Our target is a DUF1828 domain-containing protein from Bacillales.

Here is its sequence: MRELNLTDEEAKTLIEMLKMLLQKYNIDLKPDNKGVINLKGEITGEFFLHYYTPRYRDDKISIHLRDKETNHNLVRVNIDPVGFHNNADGVTIAGNRILLFSSEEWVRKKEKGDDKTHVRAFNLPSQFTDTSSLEQVFLDFIEYINVKREGKITFAGLI

And here is the starting minibinder: DPDDDDPNSPSSRERRAARRELLKFLKQYVKQAKRTKGRKSEAEQQADYRIILALAAQLLALQ

Predicted structure:
């Protein structure tokens, strides 16, 4: 487990900061795909946006934003109607969920010798308007992390 | 203070001016931090990053 190099406020600032795409991306969200998108903060910062659609399912996606400087996961969205996440305090969030950087989660998991994540799960916010469309989930995530799209995101295989 | 919607109020003009000055300072700080990064310890690099993020948070609060 890496050292904790951010506070919760610092992570929130990084999530909210306006970000720009460095190139155009044609994104394939059909099953068994993954990719990384490079983002640059308008003020400062560099970020990686990772996405992953598992094999054998067309209704699941994992998308997360990492801070390049610290390599911390800032925010993740999982669309997974049958999945769940156990927070270190015993709260379970089932179904579609958002997970946010949490220093408290880090401390509790480190004390248990537990897994690599320092994110705390919450119910998926209403900003995610249509969870039946993975393309719409992707675009809502882009909005959530404050990315200027500028026509730089297209989706492969849409007719 | 839920309703400071007037873009021409004195408080709004002061906020925009403060934001412009802070942005100018932050850009200079980021440039200097990048220029000196290779000569700094990891702890010094992290201290710079924390300062940069604190200034960025102030900018967001002044929007």
């Amino acid at each position: 487990m890496r050292e904790l190099n951010l506070t919760d406020e610092e992570a929130k600032t990084l999530i909210e900061m306006l970000k720009m795409l460095l190139q155009k991306y044609n994104i394939d969200l059909k099953p068994d795909n993954k990719g990384v998108i490079n983002l640059k903060g308008e003020i400062t910062g560099e970020f990686f946006l990772h996405y992953y659609t598992p094999r054998y399912r067309d209704d699941k996606i994992s998308i997360h934003l990492r801070d390049k400087e610290t390599n911390h996961n800032l925010v993740r969205v999982n669309i997974d109607p049958v999945g769940f996440h156990n927070n270190a305090d015993g709260v379970t969030i089932a179904g579609n969920r958002i997970l946010l950087f949490s220093s408290e989660e880090w401390v509790r998991k480190k004390e248990k010798g537990d897994d690599k994540t320092h994110v705390r799960a919450f119910n998926l916010p209403s900003q995610f308007t249509d969870t039946s469309s993975l393309e719409q989930v992707f675009l809502d995530f882009i909005e959530y992390i404050n990315v200027k799209r500028e026509g730089k995101i297209t989706f492969a295989g849409l007719i | 203070d839920p309703d400071d919607d007037d873009p021409n109020s004195p408080s709004s003009r002061e906020r925009r001016a403060a934001r412009r000055e802070l942005l100018k300072f932050l850009k200079q700080y980021v440039k200097q931090a990048k220029r000196t990064k290779g000569r700094k310890s990891e702890a010094e690099q992290q201290a710079d990053y924390r300062i940069i993020l604190a200034l960025a948070a102030q900018l967001l609060a002044l929007q």

Every structure and binding outcome that follows is computed, not measured.

We begin with Q46→R, in the binder's second helix. This variant, modelled in complex with the target, seems to bind about as well as the starting design. The glutamine only grazes N5, in a target loop, while the longer arginine rests against it. That closer contact apparently adds little, so the starting design remains the running best.

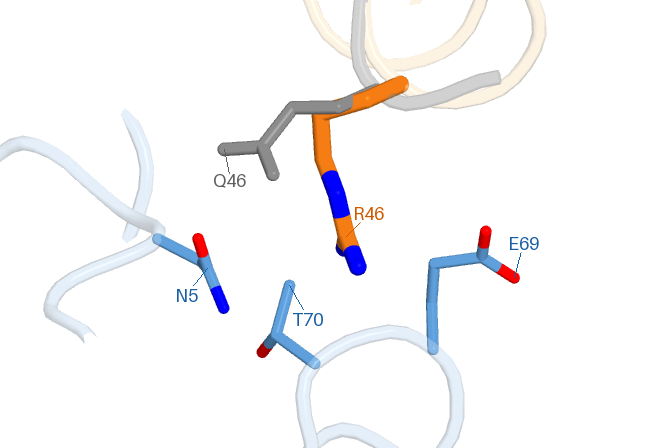
Q46→R near target N5, E69 and T70, with the old side chain in gray, the new one in orange and the target's residues in blue. Here and below, any dashes link polar atoms that lie close in one sampled model; a bond that most other predictions lack is treated as absent in the text.

Further along that helix comes A57→L. What it does, basically, is reduce predicted binding. The alanine just brushes T13 on a target helix, and with leucine the complex cannot be placed reliably. There may be too little room for a larger side chain, so we keep alanine.

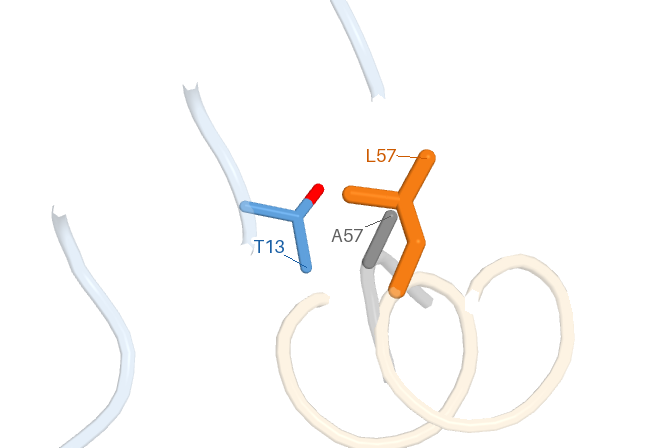
A57→L beside target T13.

Now it is R50→M, also in the second helix, that is being evaluated, and the result is a far looser predicted binder than the running best. The arginine lies against target E10, forms a salt bridge with it, and hydrogen-bonds to the backbone of target N5. Methionine can supply neither polar interaction, but without a dependable structure we cannot tell whether the trouble is losing arginine or introducing methionine. Arginine stays.

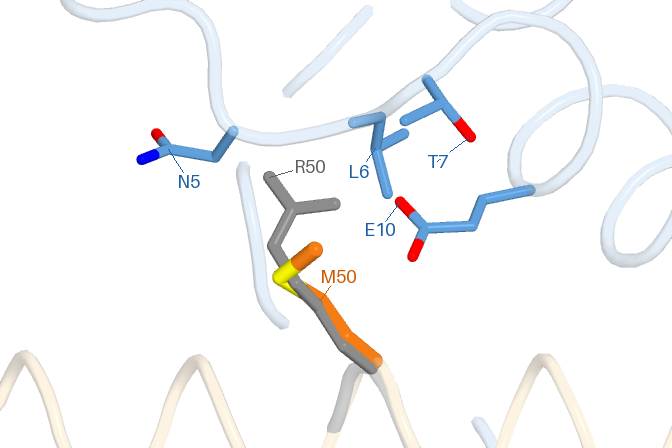
R50→M with target N5, L6, T7 and E10.

Next door is Y49→R. My guess, going by the prediction, is that it strengthens binding. The tyrosine hydrogen-bonds to D67, on a target strand, and leans on that residue and on target E69 and T70. Arginine still touches E69 and makes a salt bridge with D67. A positive charge probably suits this acidic patch better than a neutral ring, and this variant becomes the running best.

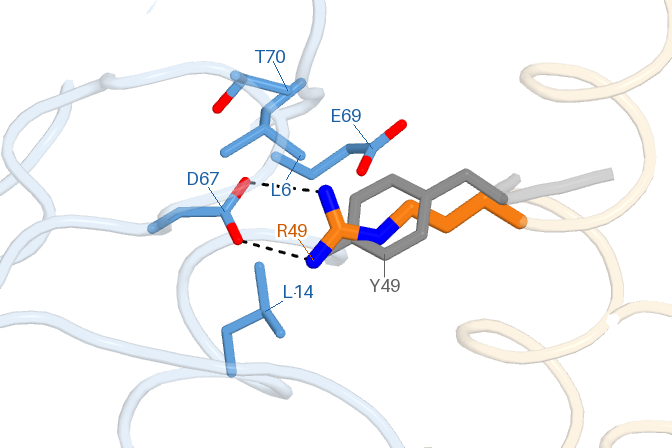
Y49→R among target L6, L14, D67, E69 and T70.

Over in the binder's first helix, we have L23→K. For this variant, the predicted affinity improves. The leucine hardly reaches target I43, whereas lysine lies against I43 and forms a salt bridge with E42 in the same target loop. Lysine's hydrocarbon stem and charged tip seem to match these neighbours, one greasy and one acidic. We carry K23 forward alongside R49.

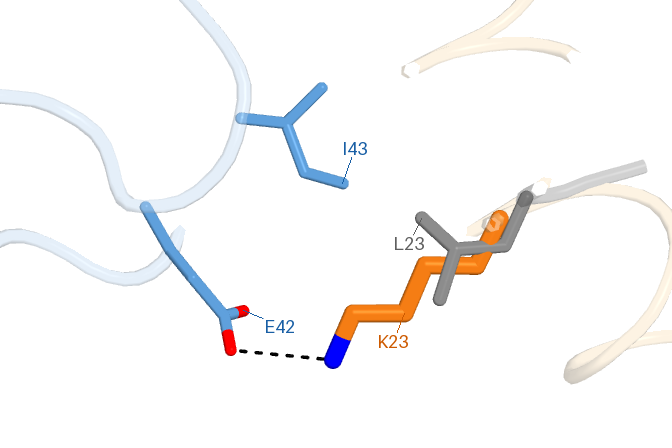
L23→K beside target E42 and I43.

Back in the second helix, the L53→T variant, modelled with the target, is seemingly a much weaker binder. Leucine nestles against E10 and L14 on the target helix; threonine touches E10 and T13 but loses L14. Binder R49 also switches its salt bridge from target D67 to E69. I suspect threonine is too short and polar to cover the hydrophobic L14, and leucine stays.

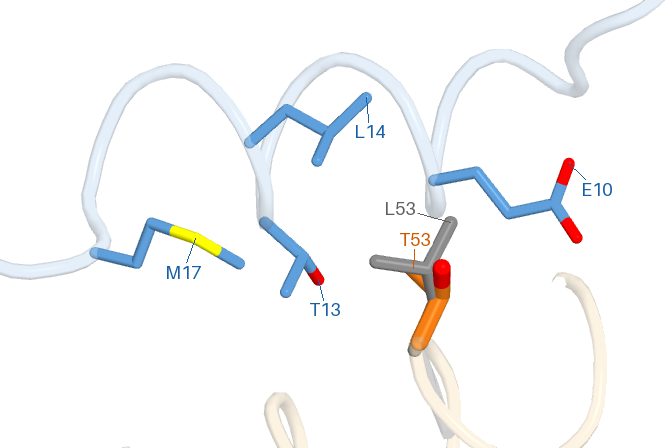
L53→T with target E10, T13, L14 and M17.

This round takes us to the first helix, with K23→V. What it does is lower the computed affinity. Valine makes no lasting contact with the target, so the lysine's bridge to E42 and its contact with I43 both go. Binder K27 also leaves target I43, and binder L60 leaves target E16, although binder R50 regains a hydrogen bond to the backbone of target N5. Reach and charge both appear useful here, and we keep lysine.

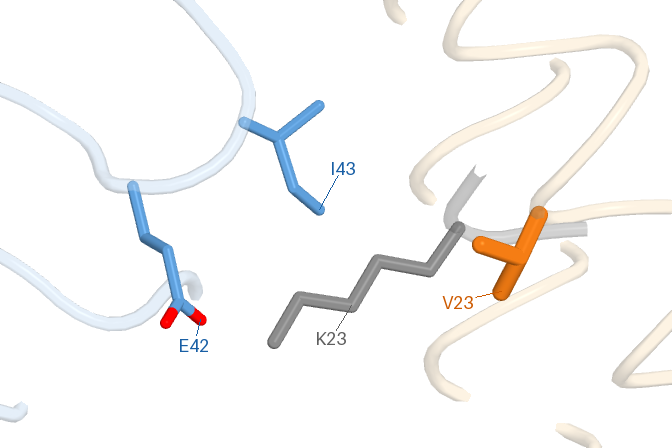
K23→V beside target E42 and I43.

It is L53→H that we evaluate next, and it is predicted to bind far more loosely than the running best. No trustworthy structure emerges to compare with leucine's fit against target E10 and L14. A rigid, polar ring is plausibly a poor substitute for an aliphatic side chain there. The running best is unchanged.

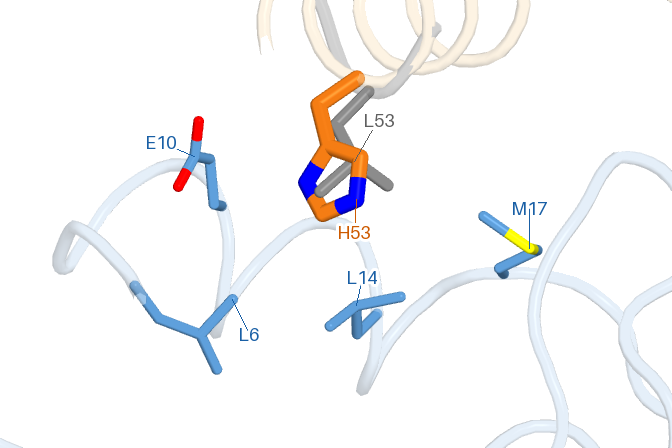
L53→H with target L6, E10, L14 and M17.

What about R50→T? My reading of the prediction is that it leaves binding about the same. Threonine gives up the salt bridge and only skims target E10, so that bridge looks dispensable in this design. Its loss alone is therefore a doubtful explanation for the methionine result, though that round came before the binder had R49 and K23. With nothing gained, we retain arginine.

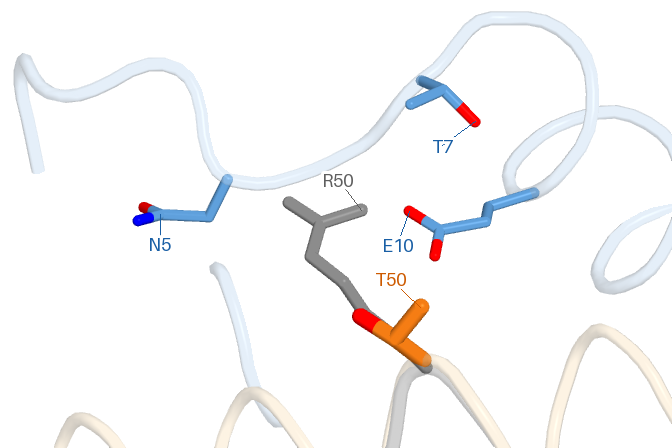
R50→T near target N5, T7 and E10.

For the L53→V variant, the predicted affinity declines sharply. Like threonine, valine touches target E10 and T13 and misses L14. Binder R49 now meets target L14 and binder A56 meets target I43, but binder K23 and K27 come off I43, and binder L60 comes off target T13. Since valine is hydrophobic too, leucine's length and shape probably matter as well. We stay with leucine.

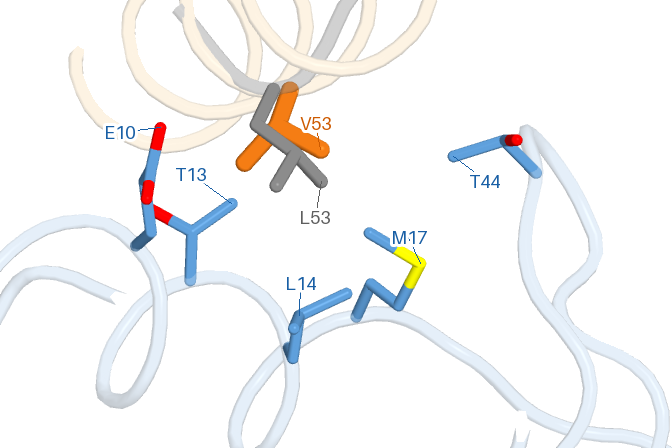
L53→V among target E10, T13, L14, M17 and T44.

Now take V30→W, in the first helix. Modelled in the complex, this variant looks like a far weaker binder. Valine sits at the edge of contact with target I43 and T44, and tryptophan presses against both. Binder K37 gains a salt bridge to target E69 and binder L59 reaches I43, while binder A57 and L60 lose target T13 and E16, respectively. Perhaps the bulky ring shifts how the binder sits, costing more than the new contacts return. Valine stays.

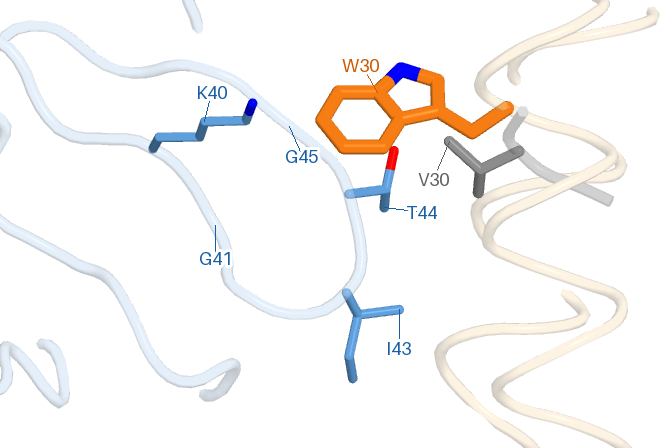
V30→W beside target K40, G41, I43, T44 and G45.

Then we have L53→S, and what it does, basically, is cut predicted binding severely. The model offers no reliable arrangement of the complex. Small, polar serine presumably cannot replace leucine against target E10 and L14, in keeping with the other mutations here. We leave it aside.

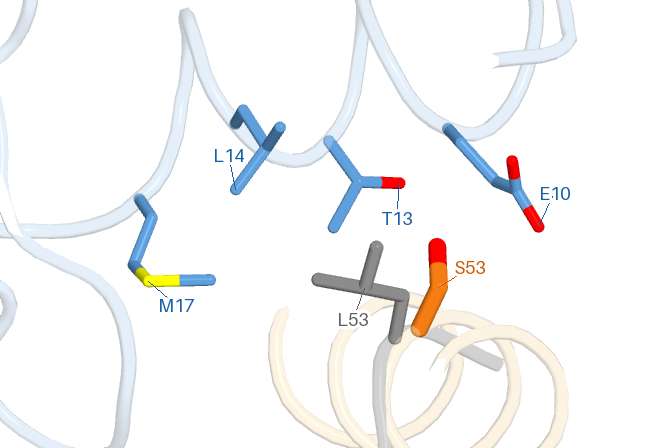
L53→S with target E10, T13, L14 and M17.

Here it is V30→Y under evaluation, and the expected result is a much looser binder than the running best. Where valine lightly touches target I43 and T44, tyrosine only brushes T44. Binder A56 and L59 move onto I43, but binder K23 and K27 lose it, and K23's bridge to target E42 breaks. Both aromatic rings seem to disturb the fit along this target loop, so we keep the compact valine.

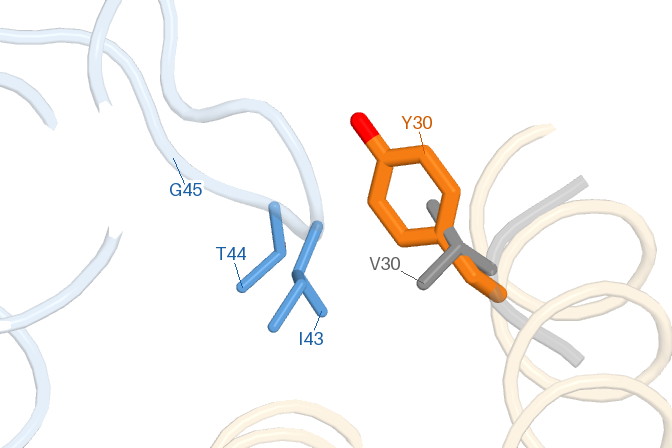
V30→Y beside target I43, T44 and G45.

We return to the second helix for R49→W. My guess from the computation is that it greatly weakens binding. Arginine pairs with target D67 and rests on E69; tryptophan gives no credible placement to inspect. It cannot form that salt bridge, and its bulk may be harder to accommodate than the original tyrosine's. We hold on to arginine.

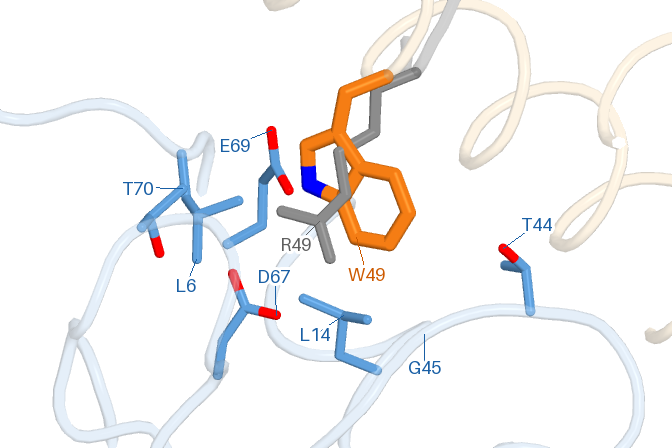
R49→W among target L14, T44, D67, E69 and T70.

Near the end of that helix is L60→A. For this variant, the computed affinity declines. Leucine lies across target T13 and E16, while alanine keeps no steady hold on either. Binder A57 also loses target T13, and binder K27 loses target I43. The larger side chain likely helps seat this end of the helix, and leucine stays.

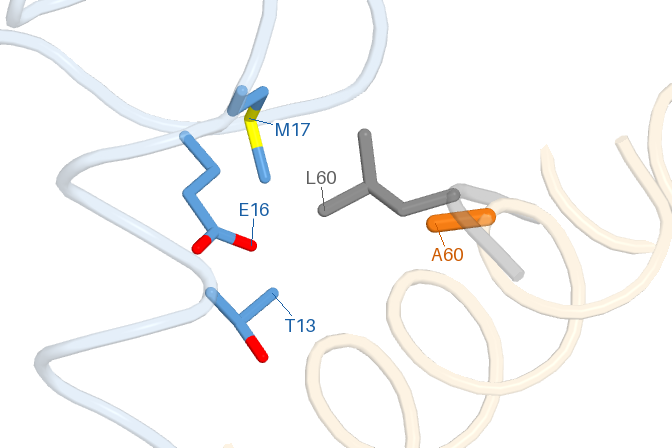
L60→A with target T13, E16 and M17.

Consider D3→P, in the binder's N-terminal loop. This variant, modelled with the target, is seemingly a stronger binder. Neither residue makes a persistent contact with the target, so the contacts do not explain the gain. Proline might stiffen the loop, or shedding a negative charge might help near an acidic surface, but both ideas are speculation. This becomes the running best.

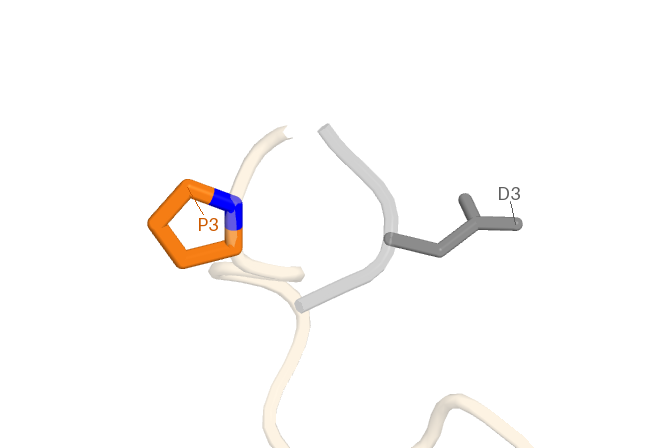
D3→P, with the old binder laid onto the new pose and no target residue close enough to be drawn.

The best design overall therefore carries D3→P + L23→K + Y49→R. It is predicted to bind far better than the starting design, and its interface is modelled with confidence.

Here is its sequence: DPPDDDPNSPSSRERRAARRELKKFLKQYVKQAKRTKGRKSEAEQQADRRIILALAAQLLALQ

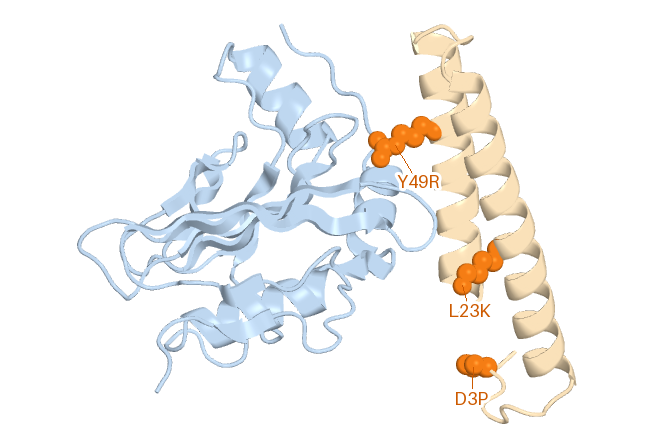
The whole final complex, with the target in pale blue, the binder in pale orange and the side chains of D3→P + L23→K + Y49→R as orange spheres.

So what does this target want from a binder? The predictions favor long, positive side chains at two acidic sites: arginine at binder position 49 for target D67 and E69, and lysine at binder position 23 for target E42 and its hydrophobic neighbour I43. Against the target helix, they favor leucine at binder position 53, reaching E10 and L14, a small alanine at 57 beside T13, and leucine at 60 across T13, E16 and the adjoining M17. Binder L26 and K27 on target I43, and binder I52 on target T44, also line the interface, though no mutation tests them.

Binder position 50 seems to accept threonine in place of its salt-bridging arginine, position 46 takes glutamine or arginine about equally, and proline is preferred to aspartate at position 3, away from the interface. The predictions argue against shorter or polar replacements at binder position 53, aromatic rings at 30 and 49, methionine at 50, valine at 23, leucine at 57 and alanine at 60. Overall, they favor side chains whose charge and reach match the target surface, and give little reward for bulk alone.